Substitutions in a nanobody against ribosomal protein uS17

The target is bacterial uS17, a protein of the small ribosomal subunit.

Target sequence: MAELQKDTSAATRGENLQRHSRKTRVGMVVSDKMQKTVVVSIERRVQHPVYGKMVRRTKKLKAHDEQNEAKTGDTVRIMETRPLSKDKRWRVVEIIERAR

Starting nanobody (VHH): QVQLQESGGGLVQAGGSLRLSCAGSGRTLLITITAWFRQAPGKEREFVSSITSSDGGTVYRDSVKGRFTIARDNAANAVYLQMNSLKPEDTAVYYCAALLFGEEGLYWGQGTQVTVSS

All structures and binding effects described here are inferred by computation, not observed in experiments. Residues are numbered sequentially along each chain, without an antibody numbering scheme.

The starting design lies across the target's strands and neighboring loops. In CDR1, I33 and A35 rest on target M28, while the backbones of L29 and I31 hydrogen-bond to target R56. CDR2 meets target V30 and T58, and CDR3 spans the target from R45 across G27 to E97. The framework contributes too: F37 and F47 cover target G73, and E44 and D62 form salt bridges with target R100 and K33, respectively. Every mutant makes substitutions in the working design, the best nanobody so far.

1. L99I alters a CDR3 leucine that lies against target G27. The substitution is expected to reduce affinity sharply, and no reliable pose emerges. Glycine leaves the target's backbone exposed, and isoleucine, which branches closer to its own backbone than leucine does, may fit this flat spot poorly.

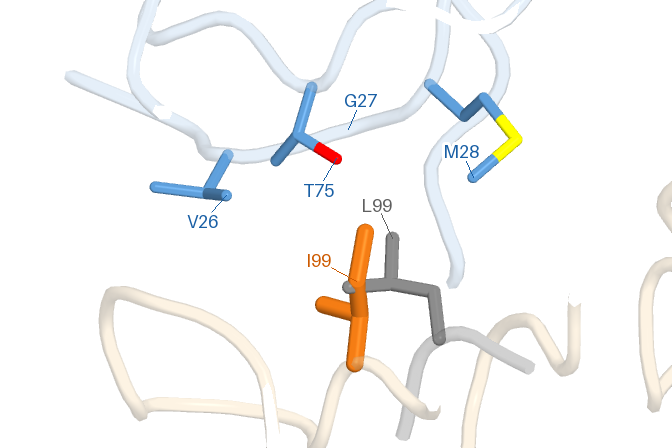
L99I beside target V26, G27, M28 and T75, with the old side chain gray, the new one orange and target residues blue. These views use one predicted model apiece and draw its polar contacts as dashes; the text goes by what most predictions agree on, which may be fewer bonds.

2. I31Q, S54T and E104L come together. I31 bonds through its backbone to target R56, S54 hydrogen-bonds to target T58, and E104 touches target V26 and I96 while pairing with R77. A large reduction in affinity is expected. The mutant cannot be placed with confidence, and no single substitution can be blamed.

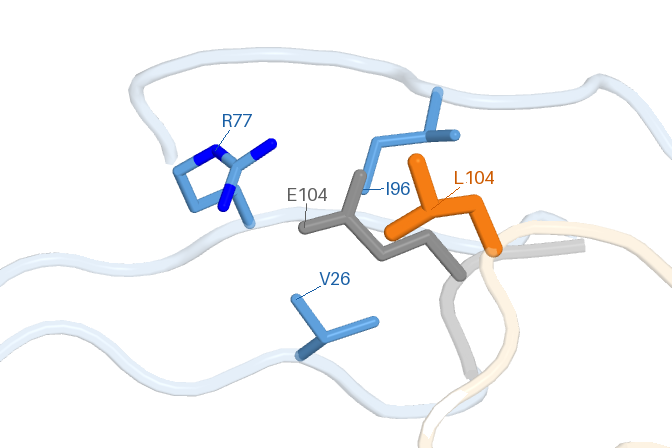
E104L with target V26, R77 and I96.

3. S50W, S54M and L106Y enlarge residues that respectively graze target V30, bond to T58, and lie against M28 and E97. Together they are expected to reduce affinity greatly. Crowding is plausible, but there is no dependable pose to show where.

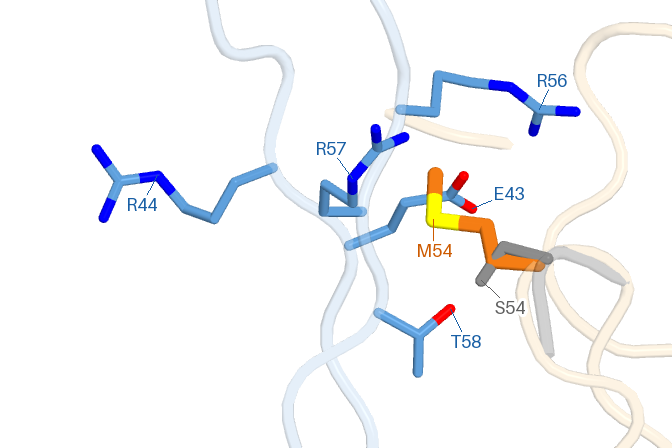
S54M, overlaid on the working design's pose, near target E43, R56 and T58.

4. I33T, F101W and L106V change two residues that touch target M28, along with the ring of F101, which lies along target E43, R44 and R45. Expected affinity is much reduced, and the binding mode is uncertain. Thinner cover over M28 or the larger ring could be responsible.

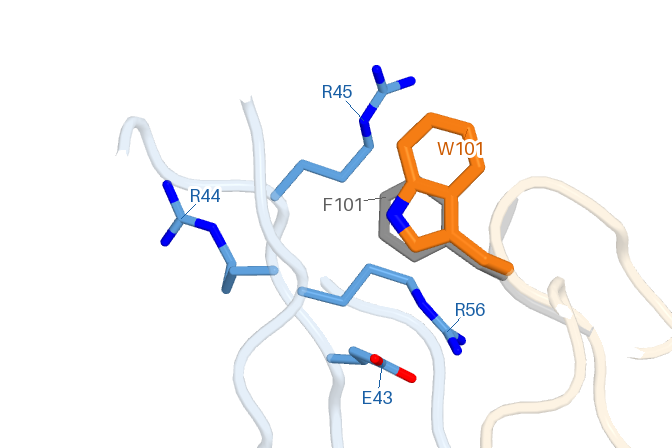
F101W, overlaid on the working design's pose, near target E43, R44, R45 and R56.

5. E104W replaces the CDR3 glutamate that pairs with target R77 beside V26 and I96. This alone is expected to reduce affinity severely, leaving no convincing pose. The charge is gone, but the trouble may instead be that tryptophan is too large for the site.

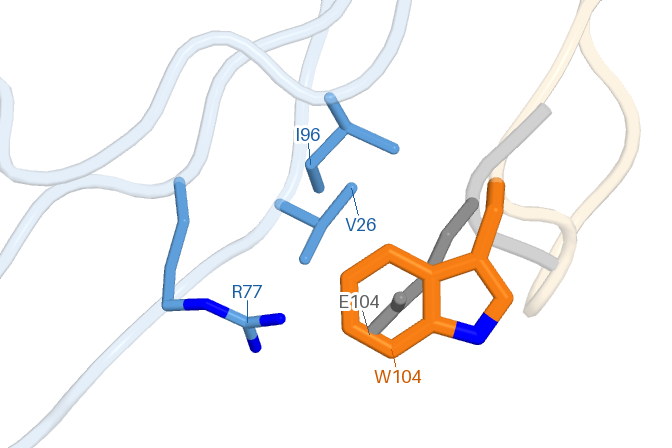
E104W with target V26, R77 and I96.

6. S54Y puts an aromatic ring where a CDR2 serine hydrogen-bonds to target T58. The expected result is a steep reduction in affinity, with no settled pose. Tyrosine keeps a hydroxyl but holds it much farther out, probably too far to serve the same role.

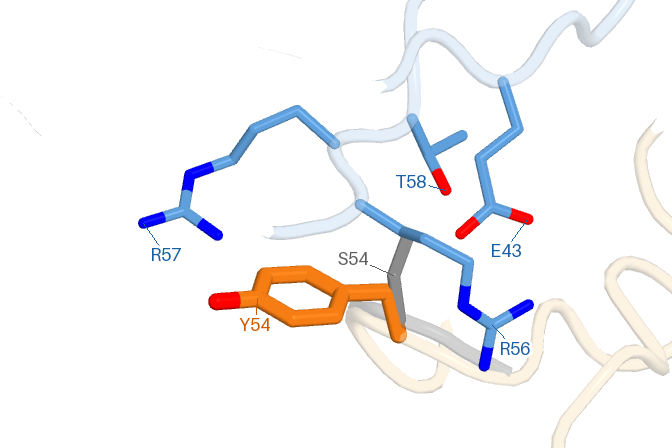
S54Y, overlaid on the working design's pose, near target E43, R56, R57 and T58.

7. L29Y, D55S and L99A alter residues that contact target R56, T58 and G27, respectively. The mutant is expected to reduce affinity markedly and has no trustworthy pose. Alanine may leave G27 uncovered, although its effect cannot be separated from the others.

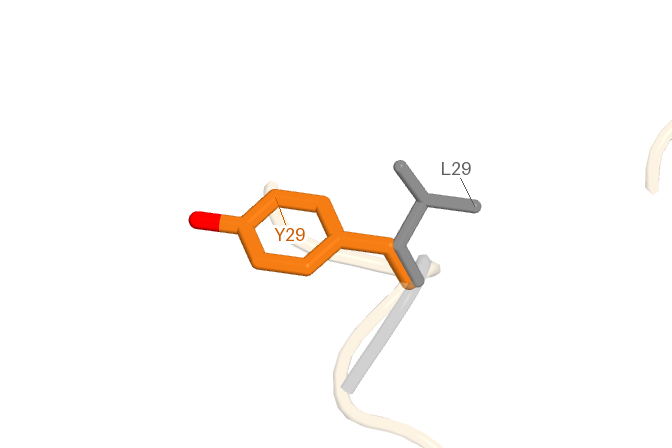
L29Y, overlaid on the working design's pose, with no target residue near enough to draw.

8. L99F exchanges the leucine over target G27 for an aromatic residue. Affinity is expected to be greatly reduced, and the placement is unreliable. Hydrophobicity alone seems insufficient here, perhaps because a rigid ring holds the two surfaces apart.

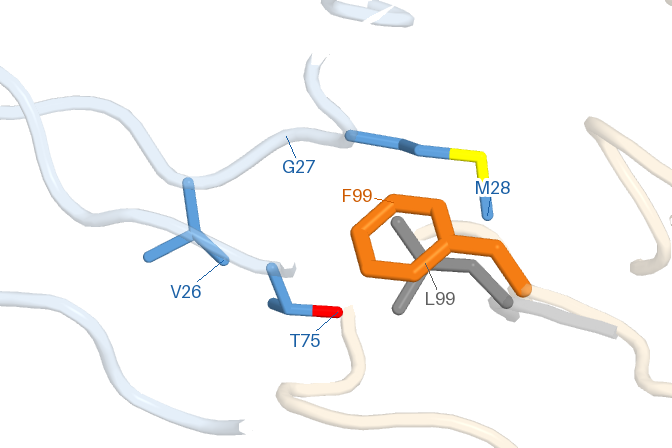
L99F with target V26, G27, M28 and T75.

9. L99D brings a negative charge to the same contact with target G27. It too is expected to reduce affinity heavily, without a credible pose. Aspartate branches like leucine, but burying its carboxylate would likely cost favorable interactions with water.

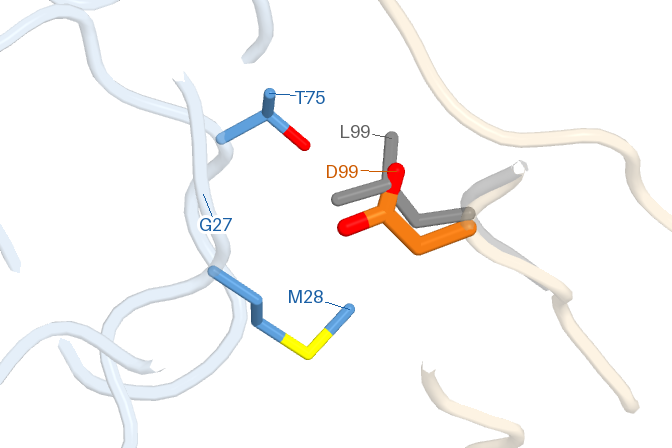
L99D, overlaid on the working design's pose, near target G27, M28 and T75.

10. S54N swaps the serine that bonds to target T58 for a small amide. It is expected to enhance affinity and joins the working design. N54 hydrogen-bonds to the backbone of target R56, while binder F101 loses contact with target R44. Asparagine appears to reach the strand's backbone without adding much bulk.

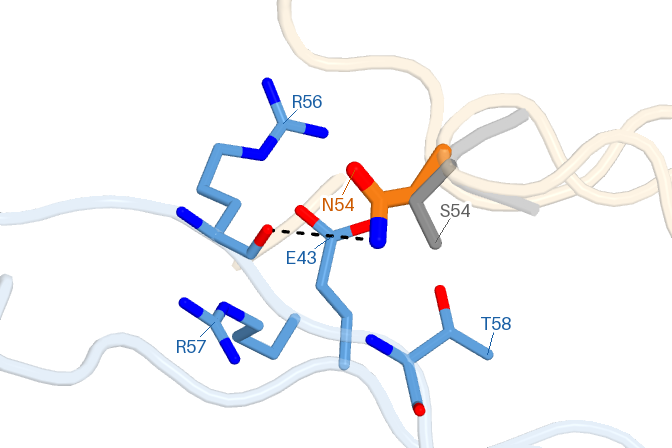
S54N with target E43, R56, R57 and T58.

11. L106R replaces a CDR3 leucine that touches target M28 and E97 and makes a backbone hydrogen bond to E97. Enhanced affinity is expected, so it is carried forward with N54. R106 gives up M28 but keeps the E97 contacts, adding a salt bridge there and hydrogen bonds to target T75 and the backbones of G73 and R98. This polar network probably explains the gain. Elsewhere, binder N54 and L99 settle against target R56 and T75, respectively, while binder L30 loses a backbone bond to R56 and binder E104 leaves target V26.

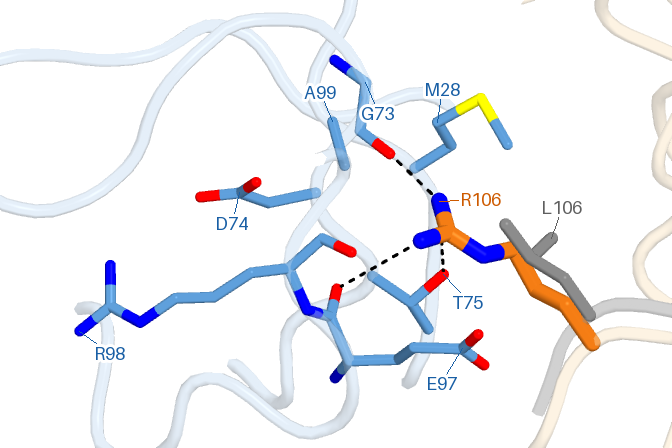
L106R with target M28, G73, T75, E97 and R98.

12. T32D changes a CDR1 threonine that rests against target E43. The substitution is expected to reduce affinity drastically. No clear pose results, but repulsion between neighboring carboxylates is a likely cause.

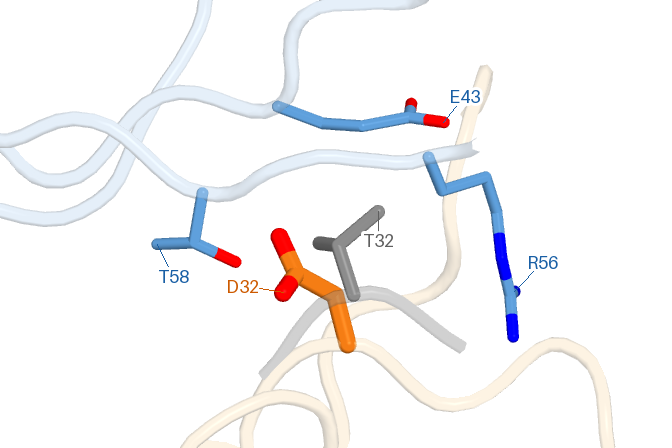
T32D with target E43, R56 and T58.

13. F101L removes the CDR3 ring that now leans on target R45. Expected affinity is essentially unchanged, and the working design keeps F101. L101 touches target R45 and R56, and binder E104 regains target V26, suggesting that an aliphatic side chain can do the ring's job.

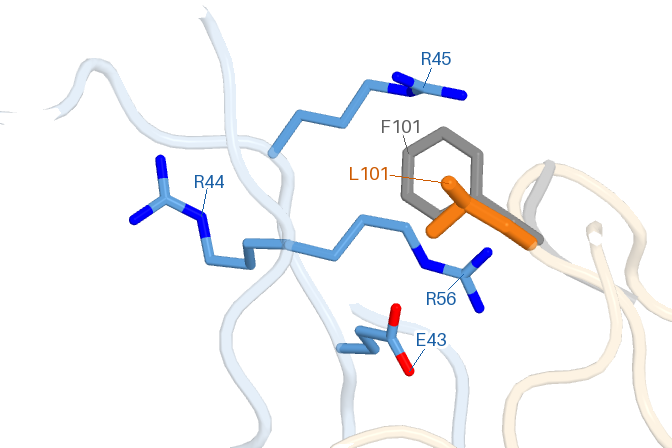
F101L with target E43, R44, R45 and R56.

14. S50I enlarges a CDR2 serine that only brushes target V30. It is expected to reduce affinity and is not kept. I50 reaches target M28 and V30, and binder I31, I33 and W108 also gain packing. However, I31 loses its backbone bond to target R56, and binder T32 and F47 part from target E43 and G73. These losses may outweigh the added packing.

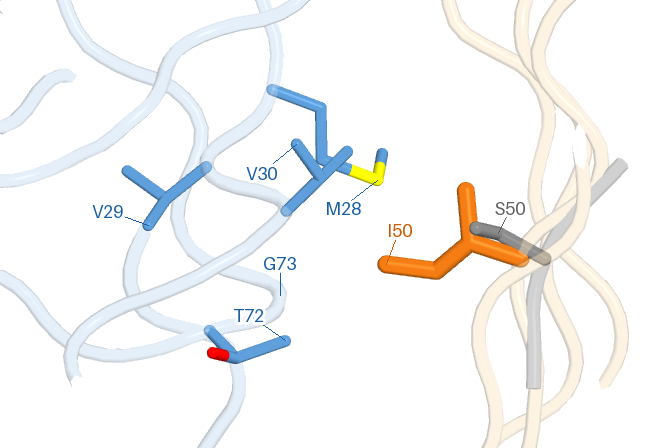
S50I with target M28, V30, T72 and G73.

15. D55E lengthens the CDR2 acid lying against target T58. Little change in affinity is expected, so D55 stays. E55 keeps that contact and hydrogen-bonds to both the side chain and backbone of T58. The contacts do not explain why this brings no gain.

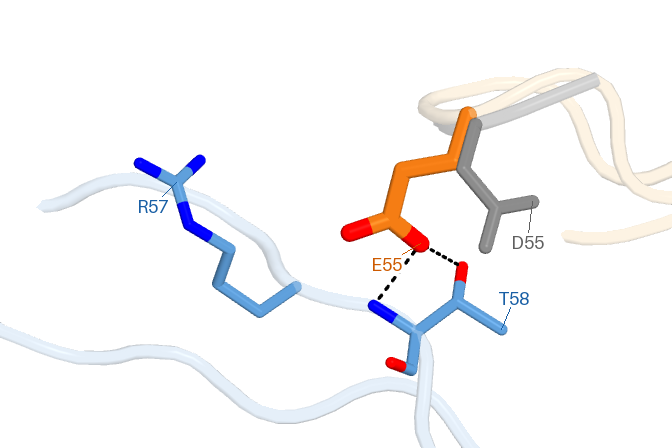
D55E with target R57 and T58.

16. S50I, T52P and E104T are combined. S50 skims target V30, T52 rests on target T58, and E104 touches target I96 and pairs with R77. This mutant is expected to enhance affinity and becomes the working design. I50 covers target M28 and V30, P52 stays on T58, and T104 keeps I96 without the salt bridge. Binder N54 trades hydrogen bonds with target R56 and T58 for one with E43, binder D55 bonds to the T58 backbone, and binder F47 leaves target G73. Since S50I alone is unfavorable, context evidently matters. Proline may shape CDR2 to accommodate isoleucine, but no single substitution can take the credit.

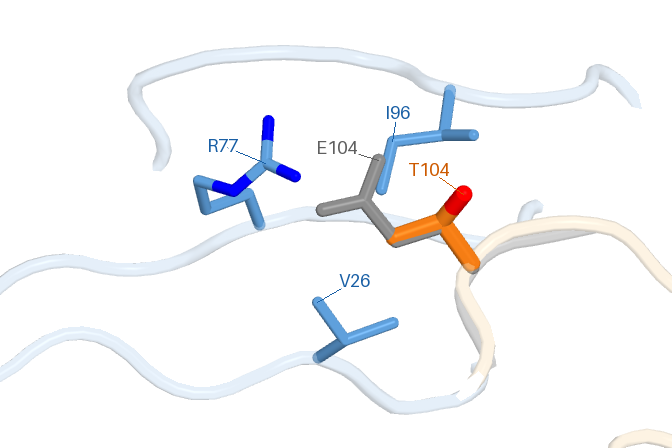
E104T with target V26, R77 and I96.

The best design overall carries S50I, T52P, S54N, E104T and L106R. Its interface is confidently predicted, and its affinity is expected to be greatly enhanced over the start.

Final sequence: QVQLQESGGGLVQAGGSLRLSCAGSGRTLLITITAWFRQAPGKEREFVSIIPSNDGGTVYRDSVKGRFTIARDNAANAVYLQMNSLKPEDTAVYYCAALLFGETGRYWGQGTQVTVSS

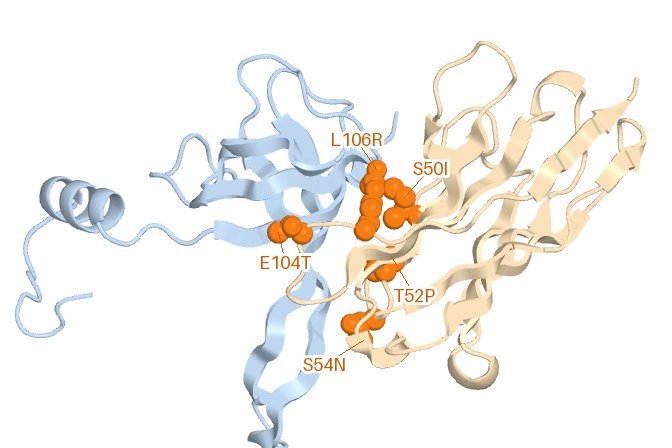
The final complex, with the target pale blue, the binder pale orange and side chains that differ from the start as orange spheres.

The predictions favor a binder that covers target G27, M28 and V30 with well-fitted nonpolar side chains and surrounds them with polar contacts. Binder I33, A35, V59 and L99 supply that cover, with leucine preferred at 99 over every alternative tried. I50 is favored only in company with P52 and T104. At binder position 106, arginine suits target E97 and the nearby backbone, while 54 favors a compact amide and 101 accepts leucine or phenylalanine. The CDR1 backbone bonds to target R56 and the framework salt bridges to target K33 and R100 remain in the best design. The predictions argue against large aromatics at binder positions 54, 99 and 104, and against aspartate over target G27 or beside target E43.